User: The target is a type II toxin-antitoxin system MqsA family antitoxin from Chloroflexota.

Target sequence: MRCGICNYTPLELTTTTMEEWDGDELVVIEEVPVEKCPQCGEEYFKPEVLEELEALIERRRQLPQLQPEAILQVPVFKFALAV

Starting minibinder: GLLKPLKKIYAKEKDKEKARELLRLFEENEKDKIKAREIGRAIFKIIIANAGENYFNLAILRKIYGPEGYANSEAKKKLLVELLRVFGVEV

Computed backbone of the complex, before any changes:
Amino acid sequence: MRCGICNYTPLELTTTTMEEWDGDELVVIEEVPVEKCPQCGEEYFKPEVLEELEALIERRRQLPQLQPEAILQVPVFKFALAV
Amino acid sequence: GLLKPLKKIYAKEKDKEKARELLRLFEENEKDKIKAREIGRAIFKIIIANAGENYFNLAILRKIYGPEGYANSEAKKKLLVELLRVFGVEV
């Protein structure tokens, strides 16, 4: 595959971490296969990979006992201009 | 720009009709952020199923799945319409 931004080839087969919102829940999905441009850093996802991401979210909704690899505690702050 | 790497292809006729119906539902439910997000994901699933060998870059995915989803439904709608047009759906 050739990079659609900078036209570099070949792209690097690697993985990335995705964050997806499922309703008001943040889901982190690790080891998602991507093709990465080593020149500009752009990451490309095959449609088959995206179908599997959607299937994972659907399985999670249908199988509440599905065990995640980890549960993360994420602090959330509101930005404020309190000066 | 964002869609530049995508090659035009033609979606299946049954999927064109479903995509148009879902887009109407998206527009009717834009103020219900949870419904709009779910309808937007349903539209994107049709786009993925009709993508052939087209790859999607991270910038597209962040607009579809990212933390902006609820608050940025107009930008998501525009992106979904543009993607549907790339895959031969008149909208």

Reply: All structures and binding outcomes here are computed predictions, not measurements.

User: Binder E38 pairs with target R61 near D22, and binder F44 rests on target L50. What does E38Q+F44Y do?

Reply: Predicted affinity is far lower than the starting design's, and no reliable complex emerges. Losing the salt bridge or putting a hydroxyl beside leucine could be responsible.

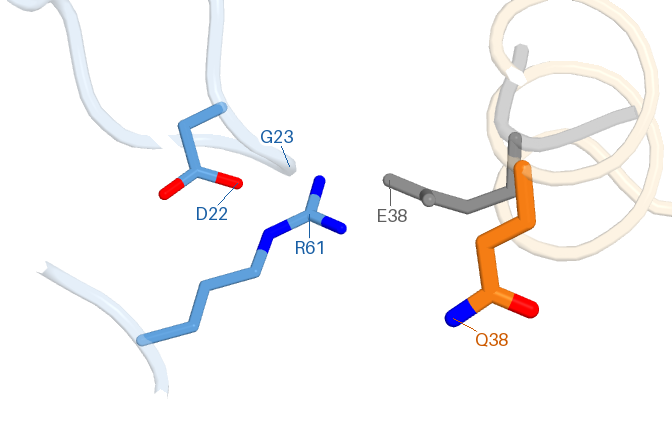
E38Q is overlaid on the earlier pose near target D22 and R61, with the old side chain gray, the new orange and target residues blue. Only one of the repeated predictions is pictured each time, with dashes for its possible hydrogen bonds; the text goes by what most predictions agree on, which may be fewer bonds.

User: What about R37F+Y55E+F56K? Binder R37 touches target W21, Y55 hydrogen-bonds to target E35 amid M1 and Y44, and F56 meets target F45 and L50.

Reply: Computed binding goes down sharply, leaving the pose uncertain. Replacing two aromatic rings with charges probably sacrifices packing.

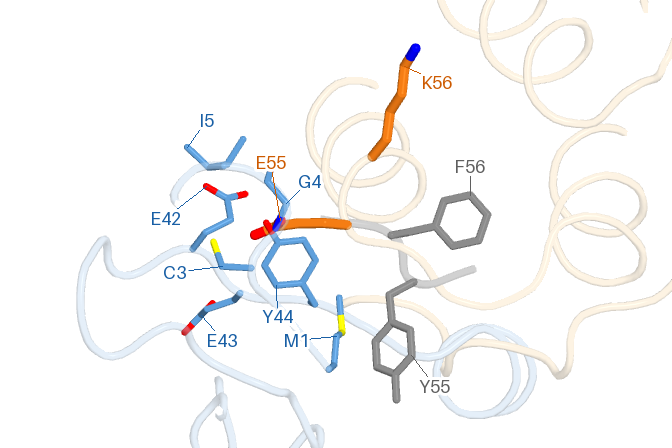
Y55E+F56K is overlaid on the earlier pose near target M1, E42 and Y44.

User: Binder K4 grazes target G4, while L61 sits against target M18, F45 and L50. How does K4E+L61F fare?

Reply: It is a better predicted binder and becomes the incumbent. E4 settles against target G4, and F61, on helix 3, additionally reaches target E20 and L53. Fuller hydrophobic packing may help, though neither swap is isolated.

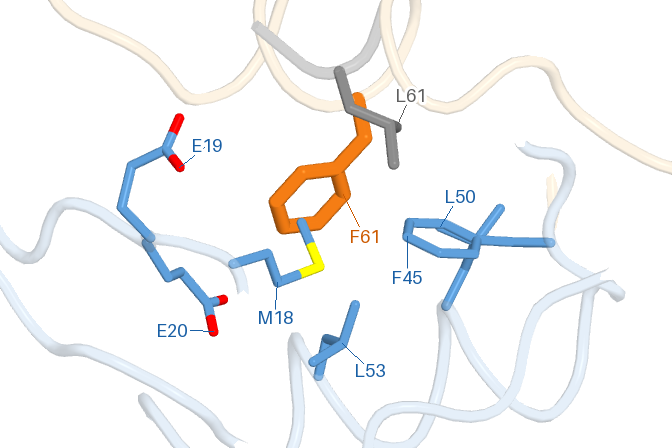
L61F is shown with target M18, F45, L50 and L53.

User: And E4K+P67S, where the old loop residues lean on target G4 and W21, respectively?

Reply: The modelled interaction gets much weaker. K4 has no lasting contact, S67 only brushes target E19 and W21, and binder P5 loses target Y44. Looser packing in both loops may explain it.

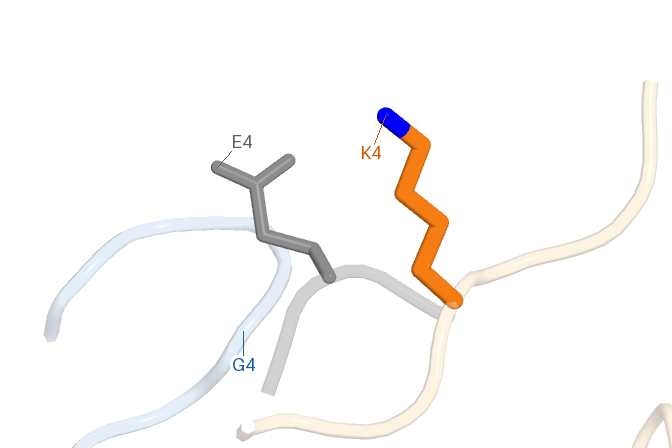
E4K is shown beside target G4.

User: Binder E4 touches target G4, F44 touches target L50, and Y70 hydrogen-bonds to target E19. What follows from E4D+F44M+Y70F?

Reply: Predicted affinity is lower. D4 keeps its contact, but M44 and F70 make no stable ones, suggesting that the lost ring packing or hydrogen bond matters.

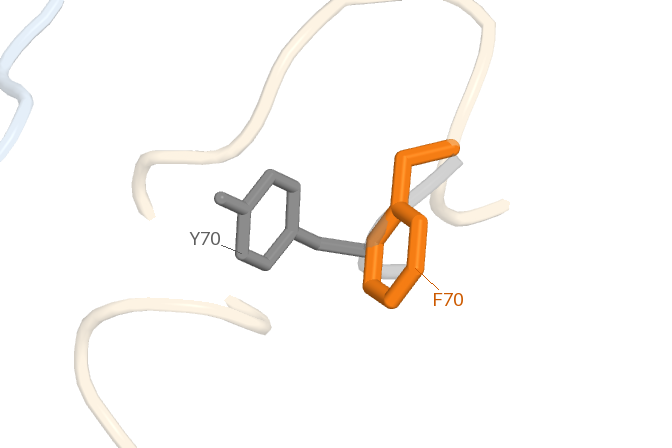
Y70F is shown with the old binder overlaid on the new pose and no target residue close enough to draw.

User: How about N57L+P67E+Y70F? Binder N57 and Y70 hydrogen-bond to target E42 and E19, respectively, and P67 lies against target W21.

Reply: This is a far poorer predicted binder, with no dependable pose. Removing two hydrogen-bond donors and adding negative charge probably suits this acidic surface badly.

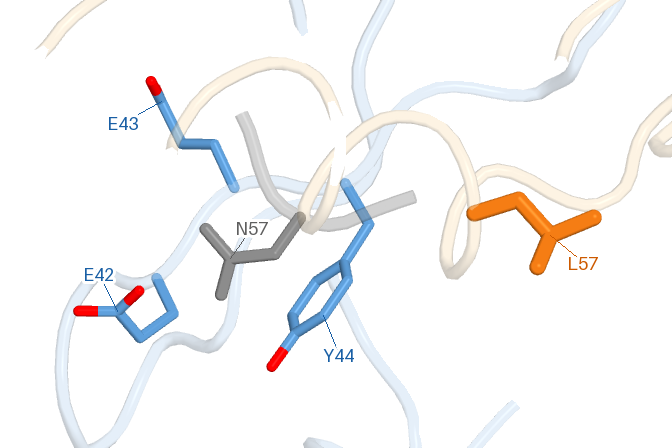
N57L is overlaid on the earlier pose near target E42, E43 and Y44.

User: Binder R37 bonds to target G23's backbone, R41 pairs with target E54, and F61 covers the target patch around F45. What does R37W+R41S+F61Y give?

Reply: Computed binding goes down steeply, and the placement is unclear. Losing both arginines near target acids is a plausible cause, as is burying a hydroxyl.

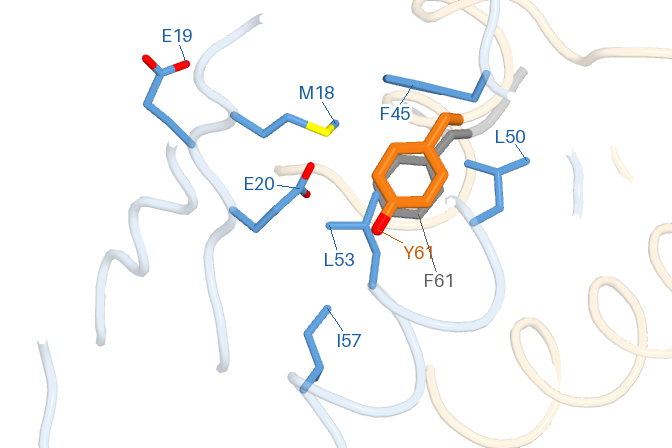
F61Y is shown among target M18, F45, L50 and L53.

User: And E4R+P5A+K45I? Binder E4 and P5 meet target G4, P5 also meets target Y44, and K45 lies along target E54.

Reply: Predicted affinity is much lower. Without a trustworthy pose, I can only suggest that proline's rigidity or the original charges matter.

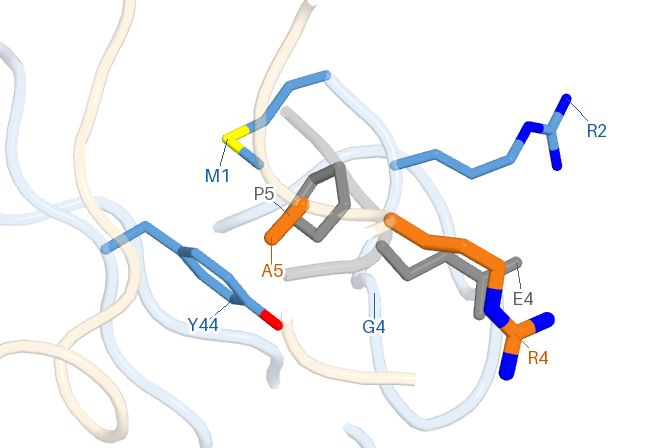
E4R+P5A is overlaid on the earlier pose near target R2, G4 and Y44.

User: Binder N57 hydrogen-bonds to target E42, L58 pairs backbones with target E43, and both L58 and F61 touch target F45. What about N57P+L58K+F61V?

Reply: The modelled interaction gets stronger, making this the incumbent. P57 rests on target E42 and Y44. K58 keeps the backbone pairing, adds a salt bridge to target E43, and hydrogen-bonds to target T16 and T17's backbone. The smaller V61 still reaches target M18, F45 and L50. Proline may stiffen the loop while lysine supplies both packing and charge, but their contributions are not separated.

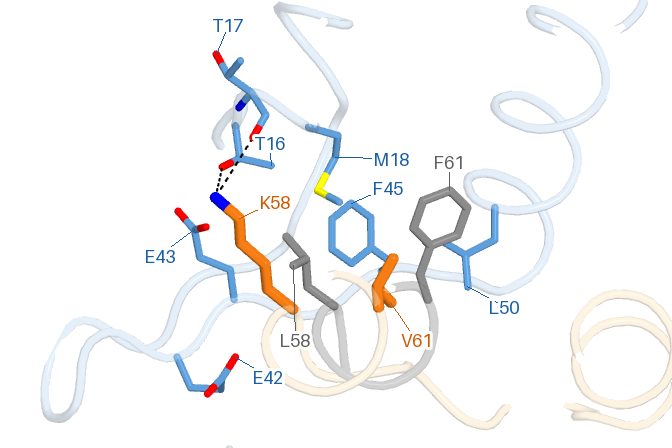
L58K+F61V is shown with target T16, M18, E43 and F45.

User: What happens with Y55D+P57I? Binder Y55 spans target M1, E35 and Y44 through K46, while P57 contacts target E42 and Y44.

Reply: It is a much poorer predicted binder and finds no convincing pose. Aspartate probably cannot replace the ring's broad packing and may repel target E35. The loop also loses proline's constraint.

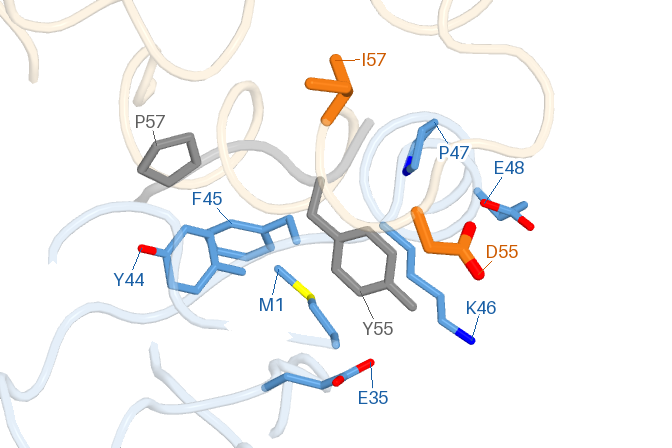
Y55D+P57I is overlaid on the earlier pose near target M1, E35 and Y44.

User: Binder E38 pairs with target R61, I48 nestles among target P47, L50 and E51, and F56 meets target F45 and L50. How does E38K+I48V+F56Y do?

Reply: Computed binding goes down a long way. V48 and Y56 keep their partners, but K38 loses the salt bridge and binder Y55 loses its hydrogen bond to target E35. Reversing the charge beside target R61 is a likely contributor.

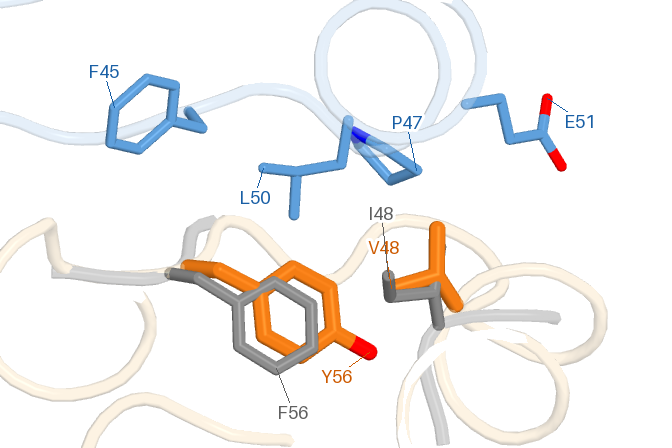
I48V+F56Y is shown with target F45, P47, L50 and E51.

User: And K58A+P67S, given binder K58's bonds to target T16, T17 and E43, and P67's contact with target W21?

Reply: Predicted affinity is about the same, so the incumbent stays. A58 retains the backbone pairing, and S67 skims target W21. Binder R62 takes over bonds to target T16 and T17, which may compensate for the lysine.

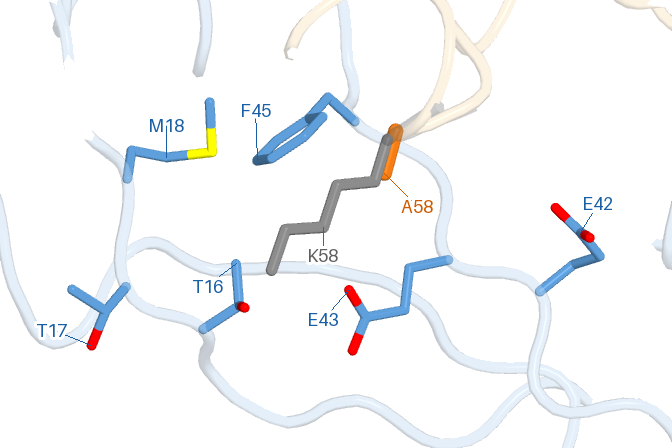
K58A is shown with target T16, T17, E43 and F45.

User: Binder K45 touches target E54, I48 touches target P47, L50 and E51, and A51 touches target P47. What does K45Y+I48K+A51V do?

Reply: The modelled interaction gets far weaker. Y45 hardly reaches target E54, K48 keeps only target L50, and V51 loses its contact. Poorer packing along this target helix seems the likely reason.

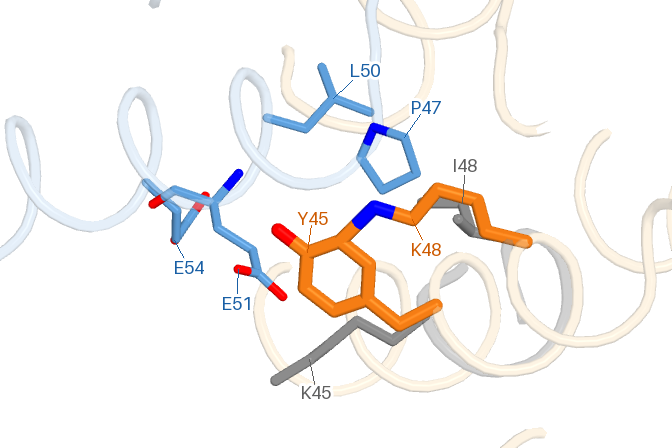
K45Y+I48K is shown near target P47, L50, E51 and E54, with the old binder overlaid on the new pose.

User: What about E4K+I47L+P67S? Binder E4 and I47 now have no persistent target contacts, while P67 rests on target W21.

Reply: Computed binding goes up, and this design becomes the incumbent. K4 hydrogen-bonds to target I5's backbone, binder P5 gains contact with that residue, and S67 holds against target W21. L47 has no steady target partner. E4K+P67S lowers predicted affinity sharply in the earlier background, so I47L or the intervening swaps may alter how the loops sit.

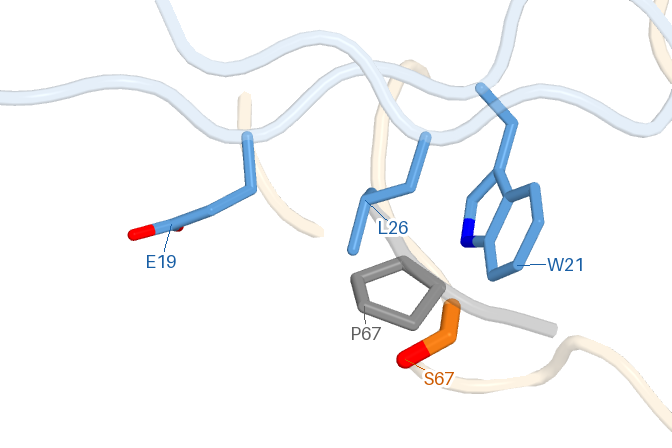
P67S is shown with target E19, W21 and L26.

User: Binder K31 has no regular target partner, and K45 lies along target E54. How does K31N+K45R compare?

Reply: Predicted affinity is essentially unchanged, and the incumbent stays. N31 remains unengaged, while R45 gains a salt bridge to target E54, perhaps offset by the cost of shedding water.

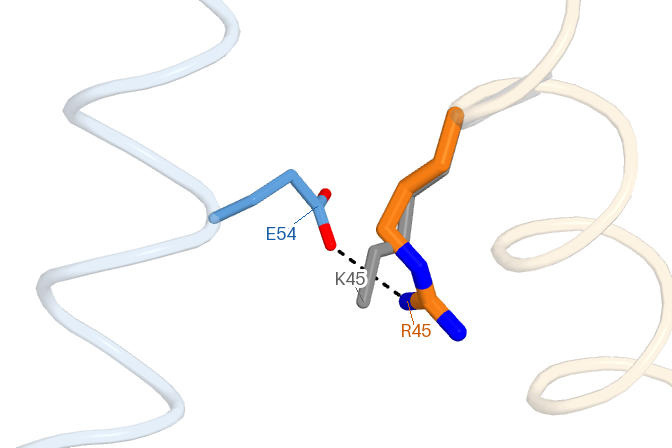
K45R is shown beside target E54.

User: And R24K+A36V+K45R? Of these binder positions, only K45 consistently meets the target, at E54.

Reply: Computed binding holds about level, so nothing carries forward. The R45 salt bridge reappears, and K24 and V36 stay outside the interface, which may explain their lack of visible effect.

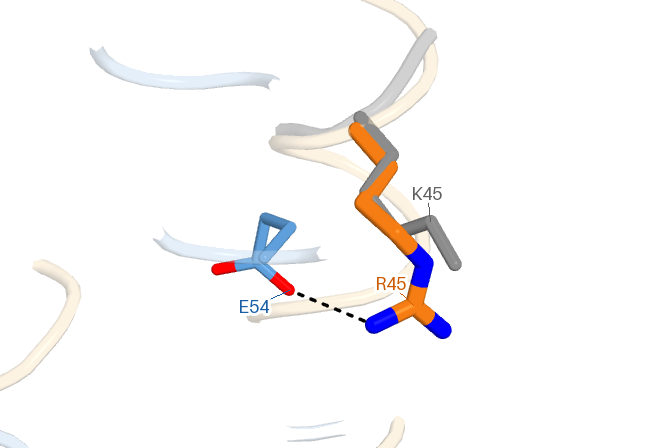
K45R is drawn with target E54.

User: What about I34N+K45R, where the old residues contact target G23 and E54, respectively?

Reply: The modelled interaction is about as strong as the incumbent's, which stays. N34 still touches target G23, suggesting this contact needs no hydrophobic side chain. R45 again forms its salt bridge without evident benefit.

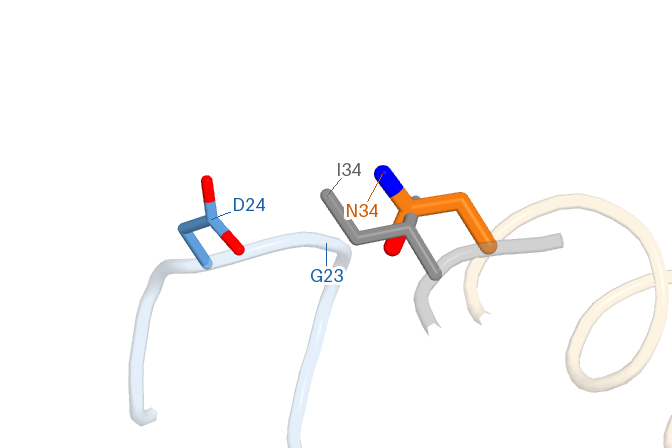
I34N is shown with target G23 and D24.

User: Which design comes out best, and what does this target want?

Reply: The best carries I47L+N57P+L58K+L61V+P67S, with position 4 back at lysine, and its predicted affinity is far higher than the starting design's.

Final sequence: GLLKPLKKIYAKEKDKEKARELLRLFEENEKDKIKAREIGRAIFKILIANAGENYFPKAIVRKIYGSEGYANSEAKKKLLVELLRVFGVEV

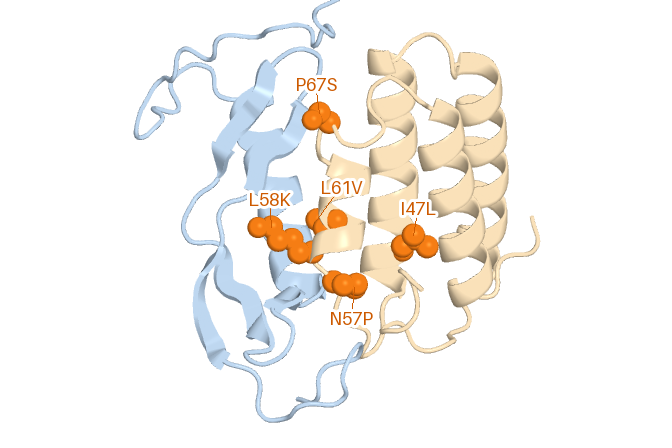
The final complex shows the target in pale blue, the binder in pale orange and side chains that differ from the start as orange spheres.

The predictions favor a hydrophobic center, with binder F44, I48, F56 and V61 gathered around target L50, and V61 also reaching target M18 and F45. Beside it, they favor aromatic Y55, bonded to target E35, and the loop with P57. Binder positions 56 and 58 pair backbones with target F45 and E43, and position 58 appears to accept either lysine or alanine.

Around this center, they favor complementary charges: binder R41 against target E20 and E54, and binder E38 against target R61. Binder R37 and Y65 add packing and hydrogen bonds around target W21. Position 45 accepts lysine or arginine, while the preferences at 4 and 67 seem to depend on context.

Designs that make binder position 55 acidic, put lysine at 48 or 56, or remove the charge at 38 or 41 are all much poorer predicted binders. Those swaps always come with others, so each warning is an inference.